Tuning a nanobody against a winged helix-turn-helix domain

The surface this nanobody covers is built mostly from strands and loops, with the end of a helix alongside. It offers aromatic rings, leucines and prolines to pack against, mixed with charged side chains and backbone groups available for hydrogen bonds. It belongs to a winged helix-turn-helix domain-containing protein from Alicyclobacillus tolerans.

Target sequence: MIESYTLSLGDDCILDVVGETLIKDGISIRLSRIQCRILHYMAEHLGQPVTNEELMQYVWGNESTVTKRELYVYINRIRKRLEQDYRHPQYLFSLRGLGYVLYPRAIKEAH

Starting nanobody: QVQLVESGGGLVQAGGSLRLSCAASGALSRFKNMTWFRQAPGKEREFVAAVTVSTGSTTYLPSVKGRFTISRDNAKNTVYLQMSSLKPEDTAVYYCGGLYKRDYGDSPYGVYWGQGTQVTVSS

The two are predicted to dock like this:
Amino acid sequence: MIESYTLSLGDDCILDVVGETLIKDGISIRLSRIQCRILHYMAEHLGQPVTNEELMQYVWGNESTVTKRELYVYINRIRKRLEQDYRHPQYLFSLRGLGYVLYPRAIKEAH
Amino acid sequence: QVQLVESGGGLVQAGGSLRLSCAASGALSRFKNMTWFRQAPGKEREFVAAVTVSTGSTTYLPSVKGRFTISRDNAKNTVYLQMSSLKPEDTAVYYCGGLYKRDYGDSPYGVYWGQGTQVTVSS
């Protein structure tokens, strides 16, 4: 029985998978279905590289015509919601020629 | 509080080698993985290599695979990046990062980053 399904993405950052919402700094930010599926998969593999192929298969399935360039567009839209500056990502990194990795958000002083 | 301190950067000619070190102030067993990233001016930070602490399993950016080797010395709480056959495009500040397991807070993991060490490869 699951009334909600949430995953922590680090400091003050929660993905509500069922609600398709990123809750960041107490603010709810709506995600598209595709953005949510990408974040969900990466959150299940936090700190672990995921390949373009794994991600595309999970999100769109085996018979999709979606390209790596299209995936990159979605990644950048996620970065705009997740990162302070999407052009200088601190949490969602590219592995050129391989895929992506998501690290937990860290905005609080490490003690 | 864990600190990560990188060292071993410098200026080297193309085709040369460098060994970077990442010294942790605590036991490496506290980390899930240890990672090297790099960043050149005007570019986004780029994953280079990672090692899973519990298994020793490694992952490499394809453009450095076969040229770079990540390794660790648990007794010294240090992770290394041995770089060989260096190219001008490898020029960057190299950062060490560690994903550690939290015993507290609302997130099961945290991350520490070092301050970086400059690697410059001249042609």

None of these binders has been made or assayed, so every structure and outcome is a prediction. Residues are numbered sequentially along each chain, without an antibody numbering scheme. Each variant is built on the baseline, the best design so far.

1. Q: In the binder's CDR3 loop, Tyr104 has no steady contact with the target. What comes of changing tyrosine 104 to glutamine? A: Predicted binding is about the same, and the baseline stays. Glutamine finds no partner either, and binder Gln1 leaves target Ala110 and His111 at no apparent cost.

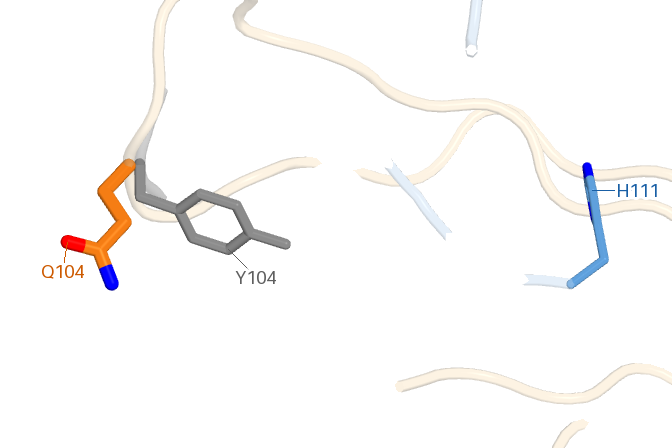
Tyrosine 104 to glutamine near target His111, with the old side chain gray, the new one orange and the target blue. Each close-up shows one of several predicted models, with close polar atoms joined by dashes; the text follows the consensus of the predictions, so the two can differ.

2. Q: Binder Leu99, in CDR3, rests against target Pro104. What does leucine 99 to valine do? A: This variant is more likely to bind, by the model, and becomes the baseline. Valine touches both target Tyr103 and Pro104, while binder Lys32 and Asn33 reach target Leu46 and binder Ala50 meets target Pro49. The shorter side chain may let neighboring residues settle closer.

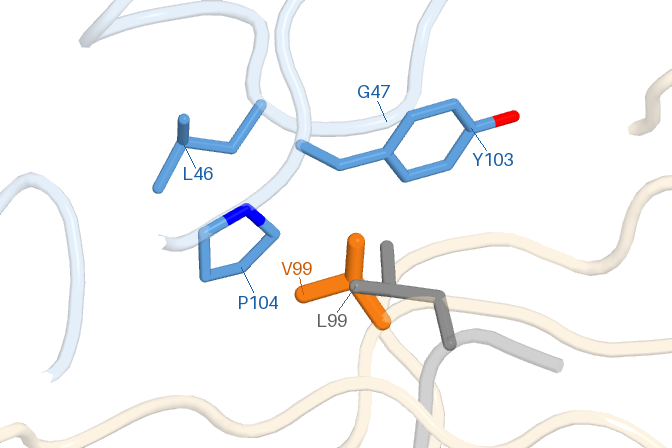
Leucine 99 to valine, with target Leu46, Gly47, Tyr103 and Pro104.

3. Q: Binder Asn33, in CDR1, hydrogen-bonds to the backbone of target Leu46 and Gly47, and binder Pro108 lies against target Ser8. What if asparagine 33 to serine is paired with proline 108 to serine? A: The model sees little difference, and neither mutation is kept. Ser33 retains the Gly47 bond, while Ser108 only grazes Ser8. One backbone bond may be enough at position 33.

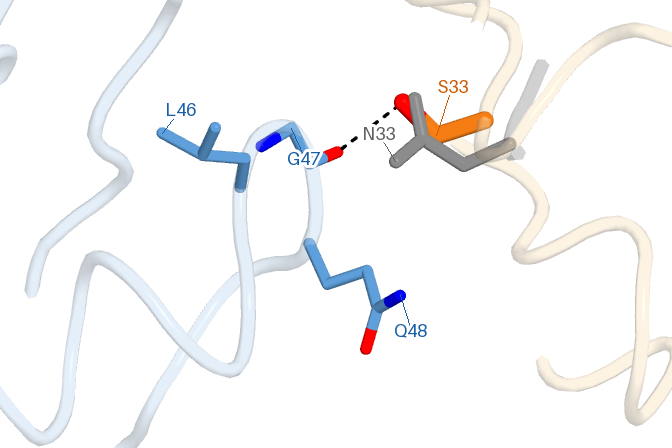
Asparagine 33 to serine, with target Leu46, Gly47 and Gln48.

4. Q: Binder Lys32 touches target Leu46, and binder Tyr109 touches target Leu46 and Pro104. How do lysine 32 to glycine and tyrosine 109 to aspartate fare together? A: Binding becomes far less likely, by the model, and the baseline stands. The nanobody shifts, Gly32 has no stable contact, and Asp109 just brushes target Ile107. Lost packing around Leu46 is a plausible cause, though the two mutations cannot be separated here.

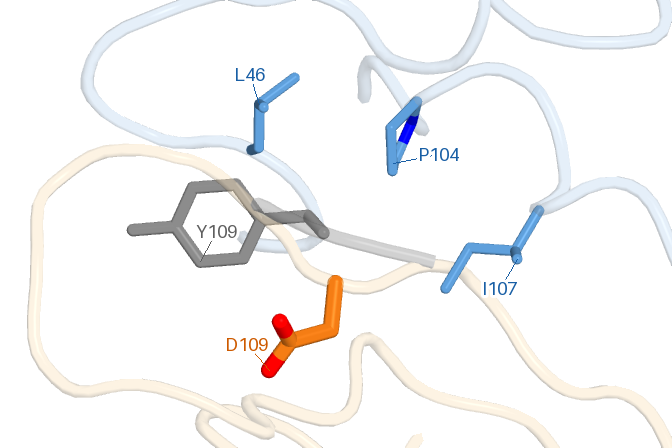
Tyrosine 109 to aspartate, with target Leu46, Pro104 and Ile107.

5. Q: What about proline 108 to serine alone, where the binder meets target Ser8? A: The predicted chance of binding holds level, so proline stays. Serine again makes only glancing contact, and binder Lys32 picks up target His45. The proline's packing appears dispensable.

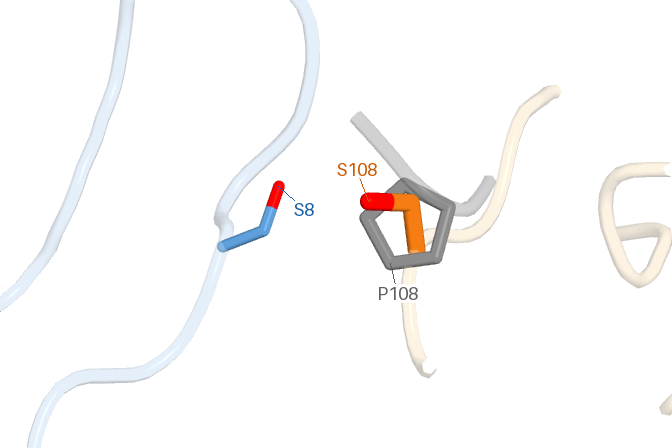
Proline 108 to serine, with target Ser8.

6. Q: Binder Asp106, in CDR3, has no regular partner on the target. What follows from aspartate 106 to tyrosine? A: The variant is about as likely to bind, by the model, and is not adopted. The ring lies against target Asp11, but binder Thr35 loses its hydrogen bond to target Tyr103. Gain and loss may cancel.

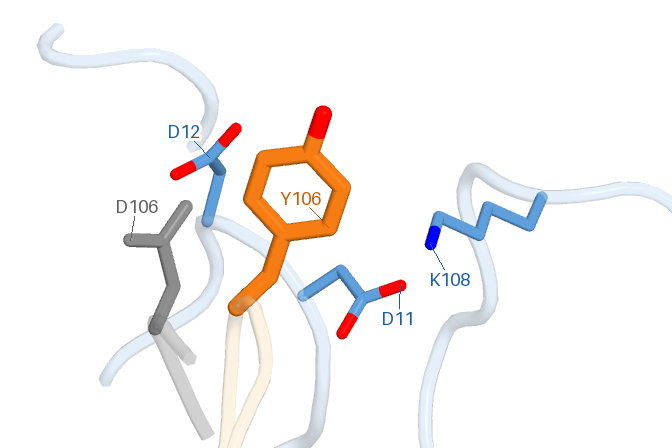
Aspartate 106 to tyrosine, with target Asp11, Asp12 and Lys108.

7. Q: And aspartate 106 to serine, at the same unengaged binder position? A: Again the prediction hardly moves, leaving the baseline in place. Serine skims target Asp11 and Asp12. With acidic, aromatic and small polar residues faring alike, this side chain probably contributes little.

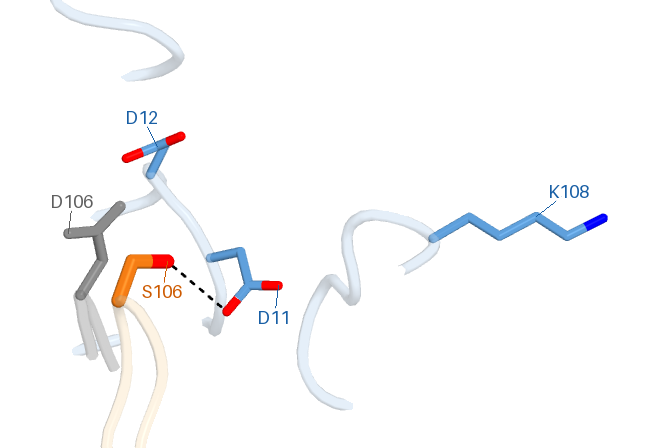
Aspartate 106 to serine, with target Asp11, Asp12 and Lys108.

8. Q: Binder Thr35, in CDR1, hydrogen-bonds to target Tyr103, and binder Pro108 still sits on target Ser8. What happens with threonine 35 to asparagine plus proline 108 to arginine? A: By the model, the pair makes binding more likely, and both enter the baseline. Asn35 keeps the hydrogen bond and also packs against Tyr103, while Arg108 scarcely reaches Ser8. Binder Phe37 and Pro62 gain contact with target Phe93 and Leu98, respectively, and binder Ser107 bonds to the backbone of target Gly10. A closer fit around Tyr103 could explain the gain, but neither mutation can be credited alone.

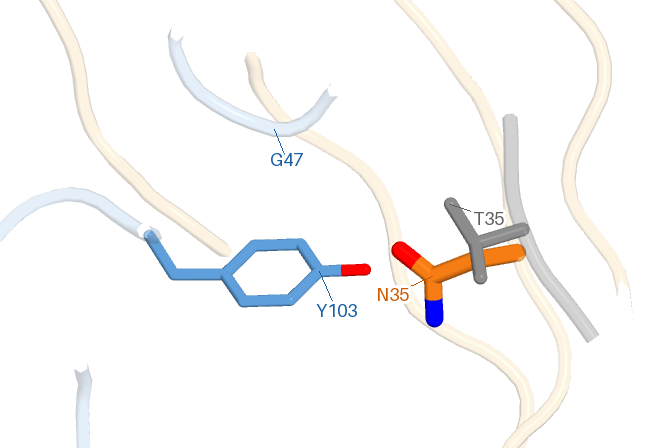
Threonine 35 to asparagine, with target Gly47 and Tyr103.

9. Q: Binder Val99 contacts target Tyr103 and Pro104. What does the reversal, valine 99 to leucine, do in this setting? A: The model rates it less likely to bind, so valine remains. Leucine adds a contact with target Gly47, and other CDR3 contacts appear. However, binder Asn33 and Ser107 lose bonds to the target backbone, and binder Asn35 stops packing on Tyr103. As in variant 2, leucine's extra bulk seems to hold CDR1 away.

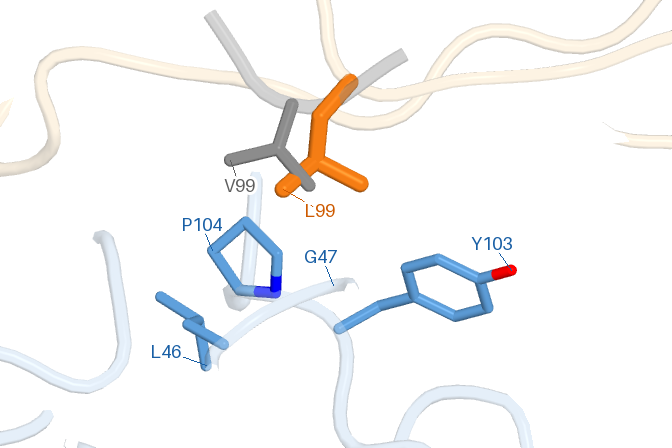
Valine 99 to leucine, with target Leu46, Gly47, Tyr103 and Pro104.

10. Q: Binder Thr59, in CDR2, leans on target Pro49. What is the effect of threonine 59 to serine? A: The variant is far less likely to bind, by the model, and is dropped. Serine still touches Pro49. CDR3 gains some packing, but binder Arg102 loses its salt bridge to target Asp11, and binder Ser107 its bond to target Gly10. Threonine's methyl group may help seat the nanobody, though the local contacts do not explain so large a fall.

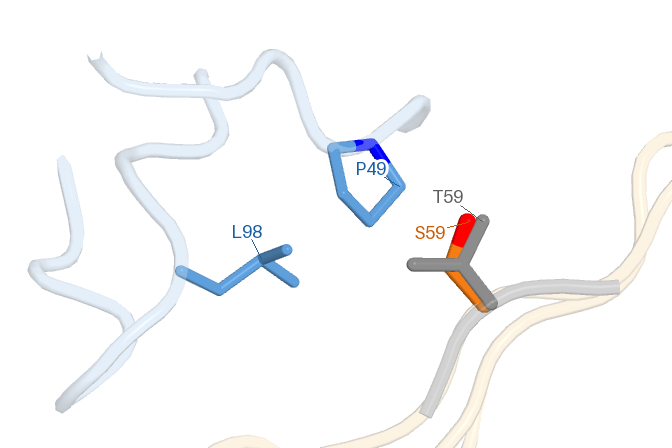
Threonine 59 to serine, with target Pro49 and Leu98.

11. Q: Binder Tyr100, in CDR3, makes no lasting contact with the target. How does tyrosine 100 to proline turn out? A: Binding is more likely, by the model, and this is the new baseline. Proline has no steady contact either, but the nanobody repositions. Binder Lys32 bonds to the backbone of target Glu44, binder Val99 trades target Pro104 for Leu46, and binder Arg102 gives up its salt bridge and meets target Leu7. Binder Ser107 also releases target Gly10. Proline restricts the backbone, so it may act by reshaping the loop.

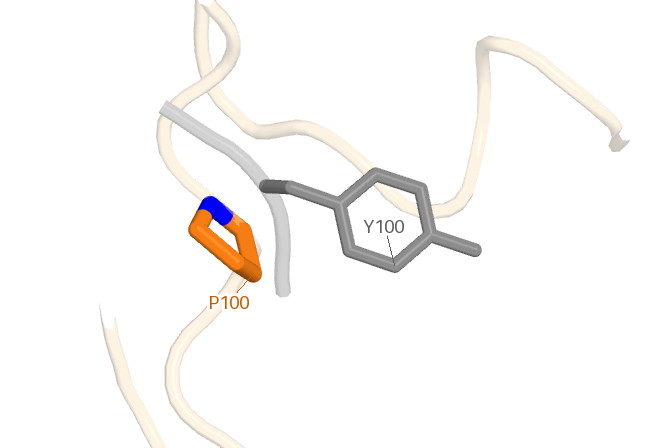
Tyrosine 100 to proline, with no target residue near enough to draw.

12. Q: Binder Val99 now touches target Leu46 and Tyr103, while binder Ser107 has no steady partner. What of valine 99 to alanine with serine 107 to leucine? A: The model finds this pair far less likely to bind, and neither is retained. It cannot place the nanobody reliably, so new contacts are unknown. Alanine may be too small to fill valine's space, but the leucine could also be responsible.

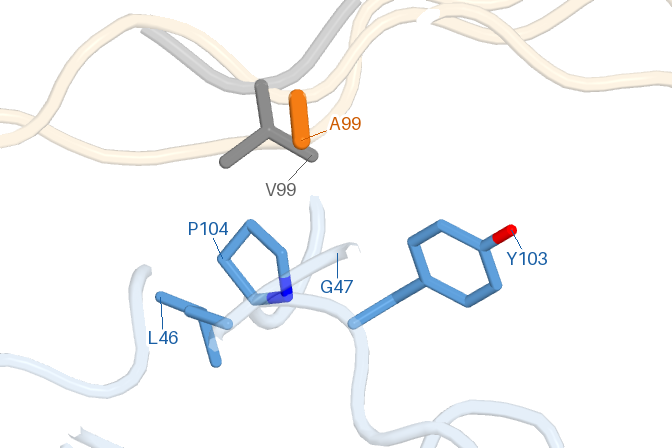
Valine 99 to alanine, with target Leu46, Gly47, Tyr103 and Pro104.

13. Q: Binder Tyr109 nestles against target Ser8, Leu46 and Pro104, and its backbone bonds to that of target Asp11. What does tyrosine 109 to arginine bring? A: The predicted likelihood of binding falls sharply, and tyrosine stays. No dependable bound arrangement emerges. Together with variant 4, this suggests that the largely nonpolar patch suits a ring better than a charge of either sign.

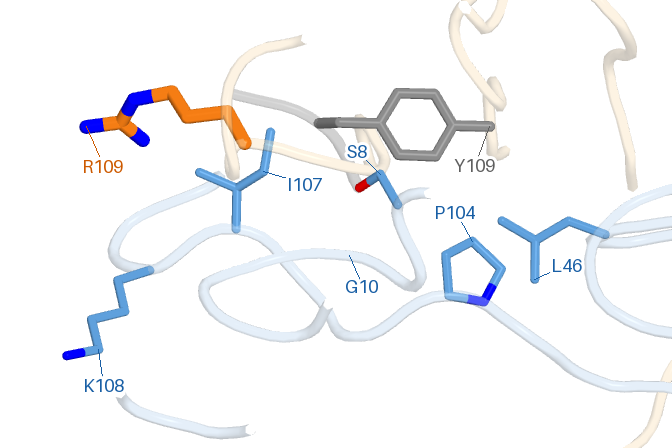
Tyrosine 109 to arginine, with target residues including Ser8, Leu46 and Pro104.

14. Q: Binder Gly110 lightly touches target Gly10, Pro104, Arg105 and Ile107. What happens on changing glycine 110 to leucine? A: This variant is much less likely to bind, by the model, and is set aside. Its position on the target is uncertain. There may be no room for a large side chain, or the loop may need a backbone shape that glycine adopts easily.

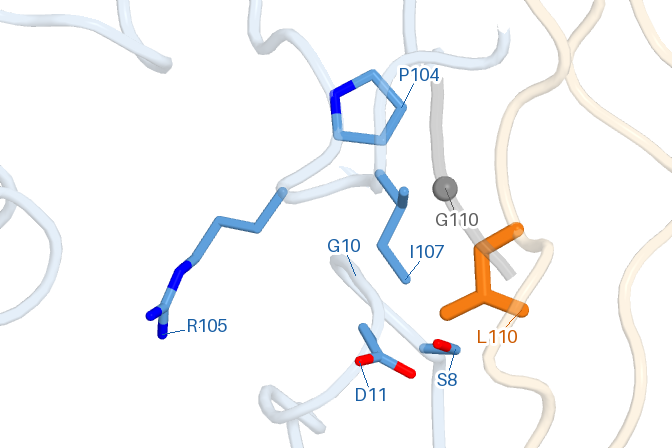
Glycine 110 to leucine, with target residues including Gly10, Pro104, Arg105 and Ile107.

15. Q: Binder Asn33 now bonds to the backbone of target Leu46 and rests on Gly47. How does asparagine 33 to serine do by itself? A: Modelled binding is essentially unchanged, and asparagine is kept. Serine bonds to the Gly47 backbone instead, binder Thr52 bonds to target Gln48, and binder Val99 regains target Pro104. Either small polar residue seems able to serve this loop.

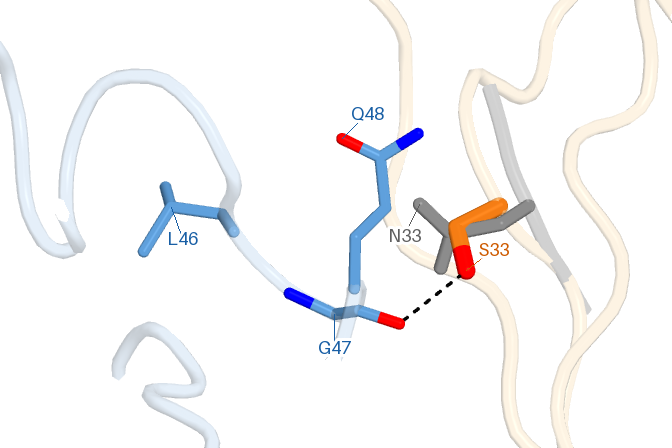
Asparagine 33 to serine, with target Leu46, Gly47 and Gln48.

16. Q: Binder Arg108 grazes the target from Ile107 to Ala110, and binder Gly110 brushes target Gly10, Pro104, Arg105 and Ile107. What results from arginine 108 to asparagine with glycine 110 to leucine? A: By the model, binding is far less likely, so the baseline holds. There is no trustworthy complex to read contacts from. Leucine 110 alone does similar harm in variant 14, making it the probable cause.

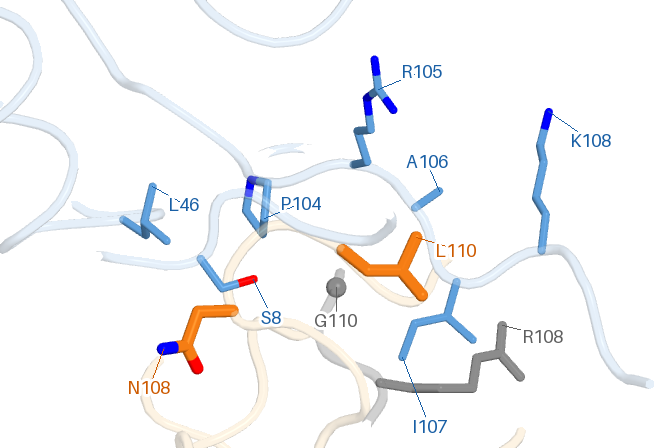
Arginine 108 to asparagine and glycine 110 to leucine, laid onto the baseline's pose, with target residues including Pro104, Arg105 and Ile107.

The best design overall is variant 11, which is far more likely to bind than the starting nanobody, by the model. It carries threonine 35 to asparagine, leucine 99 to valine, tyrosine 100 to proline and proline 108 to arginine.

Final nanobody: QVQLVESGGGLVQAGGSLRLSCAASGALSRFKNMNWFRQAPGKEREFVAAVTVSTGSTTYLPSVKGRFTISRDNAKNTVYLQMSSLKPEDTAVYYCGGVPKRDYGDSRYGVYWGQGTQVTVSS

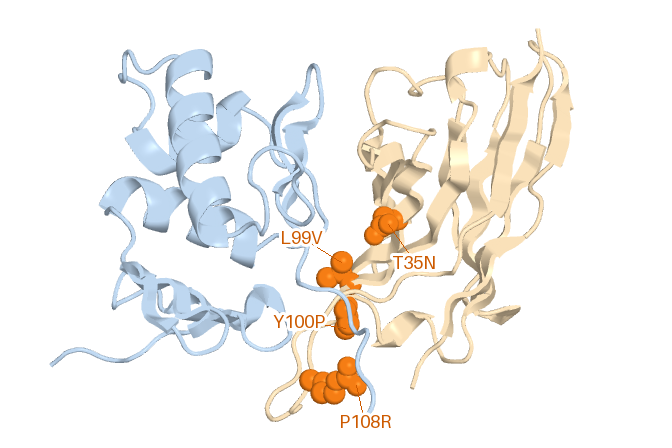
The final complex, with the target pale blue, the binder pale orange and the mutated side chains as orange spheres.

The predictions favor a binder that covers this target's nonpolar residues and hydrogen-bonds to its exposed backbone. Binder Phe37, Phe47 and Trp113, all in the framework, between them cover target Pro49, Phe93, Leu95, Val101 and Tyr103. Binder Lys32, Asn33, Arg102, Tyr109 and Val111 supply the bonds to the target backbone.

On the binder, the favored choices are a compact valine at 99, an aromatic ring at 109, glycine at 110, threonine at 59 and proline at 100, which probably shapes CDR3. Position 33 accepts asparagine or serine. Position 35 offers a polar partner to target Tyr103, although asparagine's advantage there is seen only alongside arginine 108. Binder positions 104 and 106 tolerate the substitutions tried. The predictions argue against leucine at 99 or 110, a charged residue at 109, and trimming threonine 59 to serine.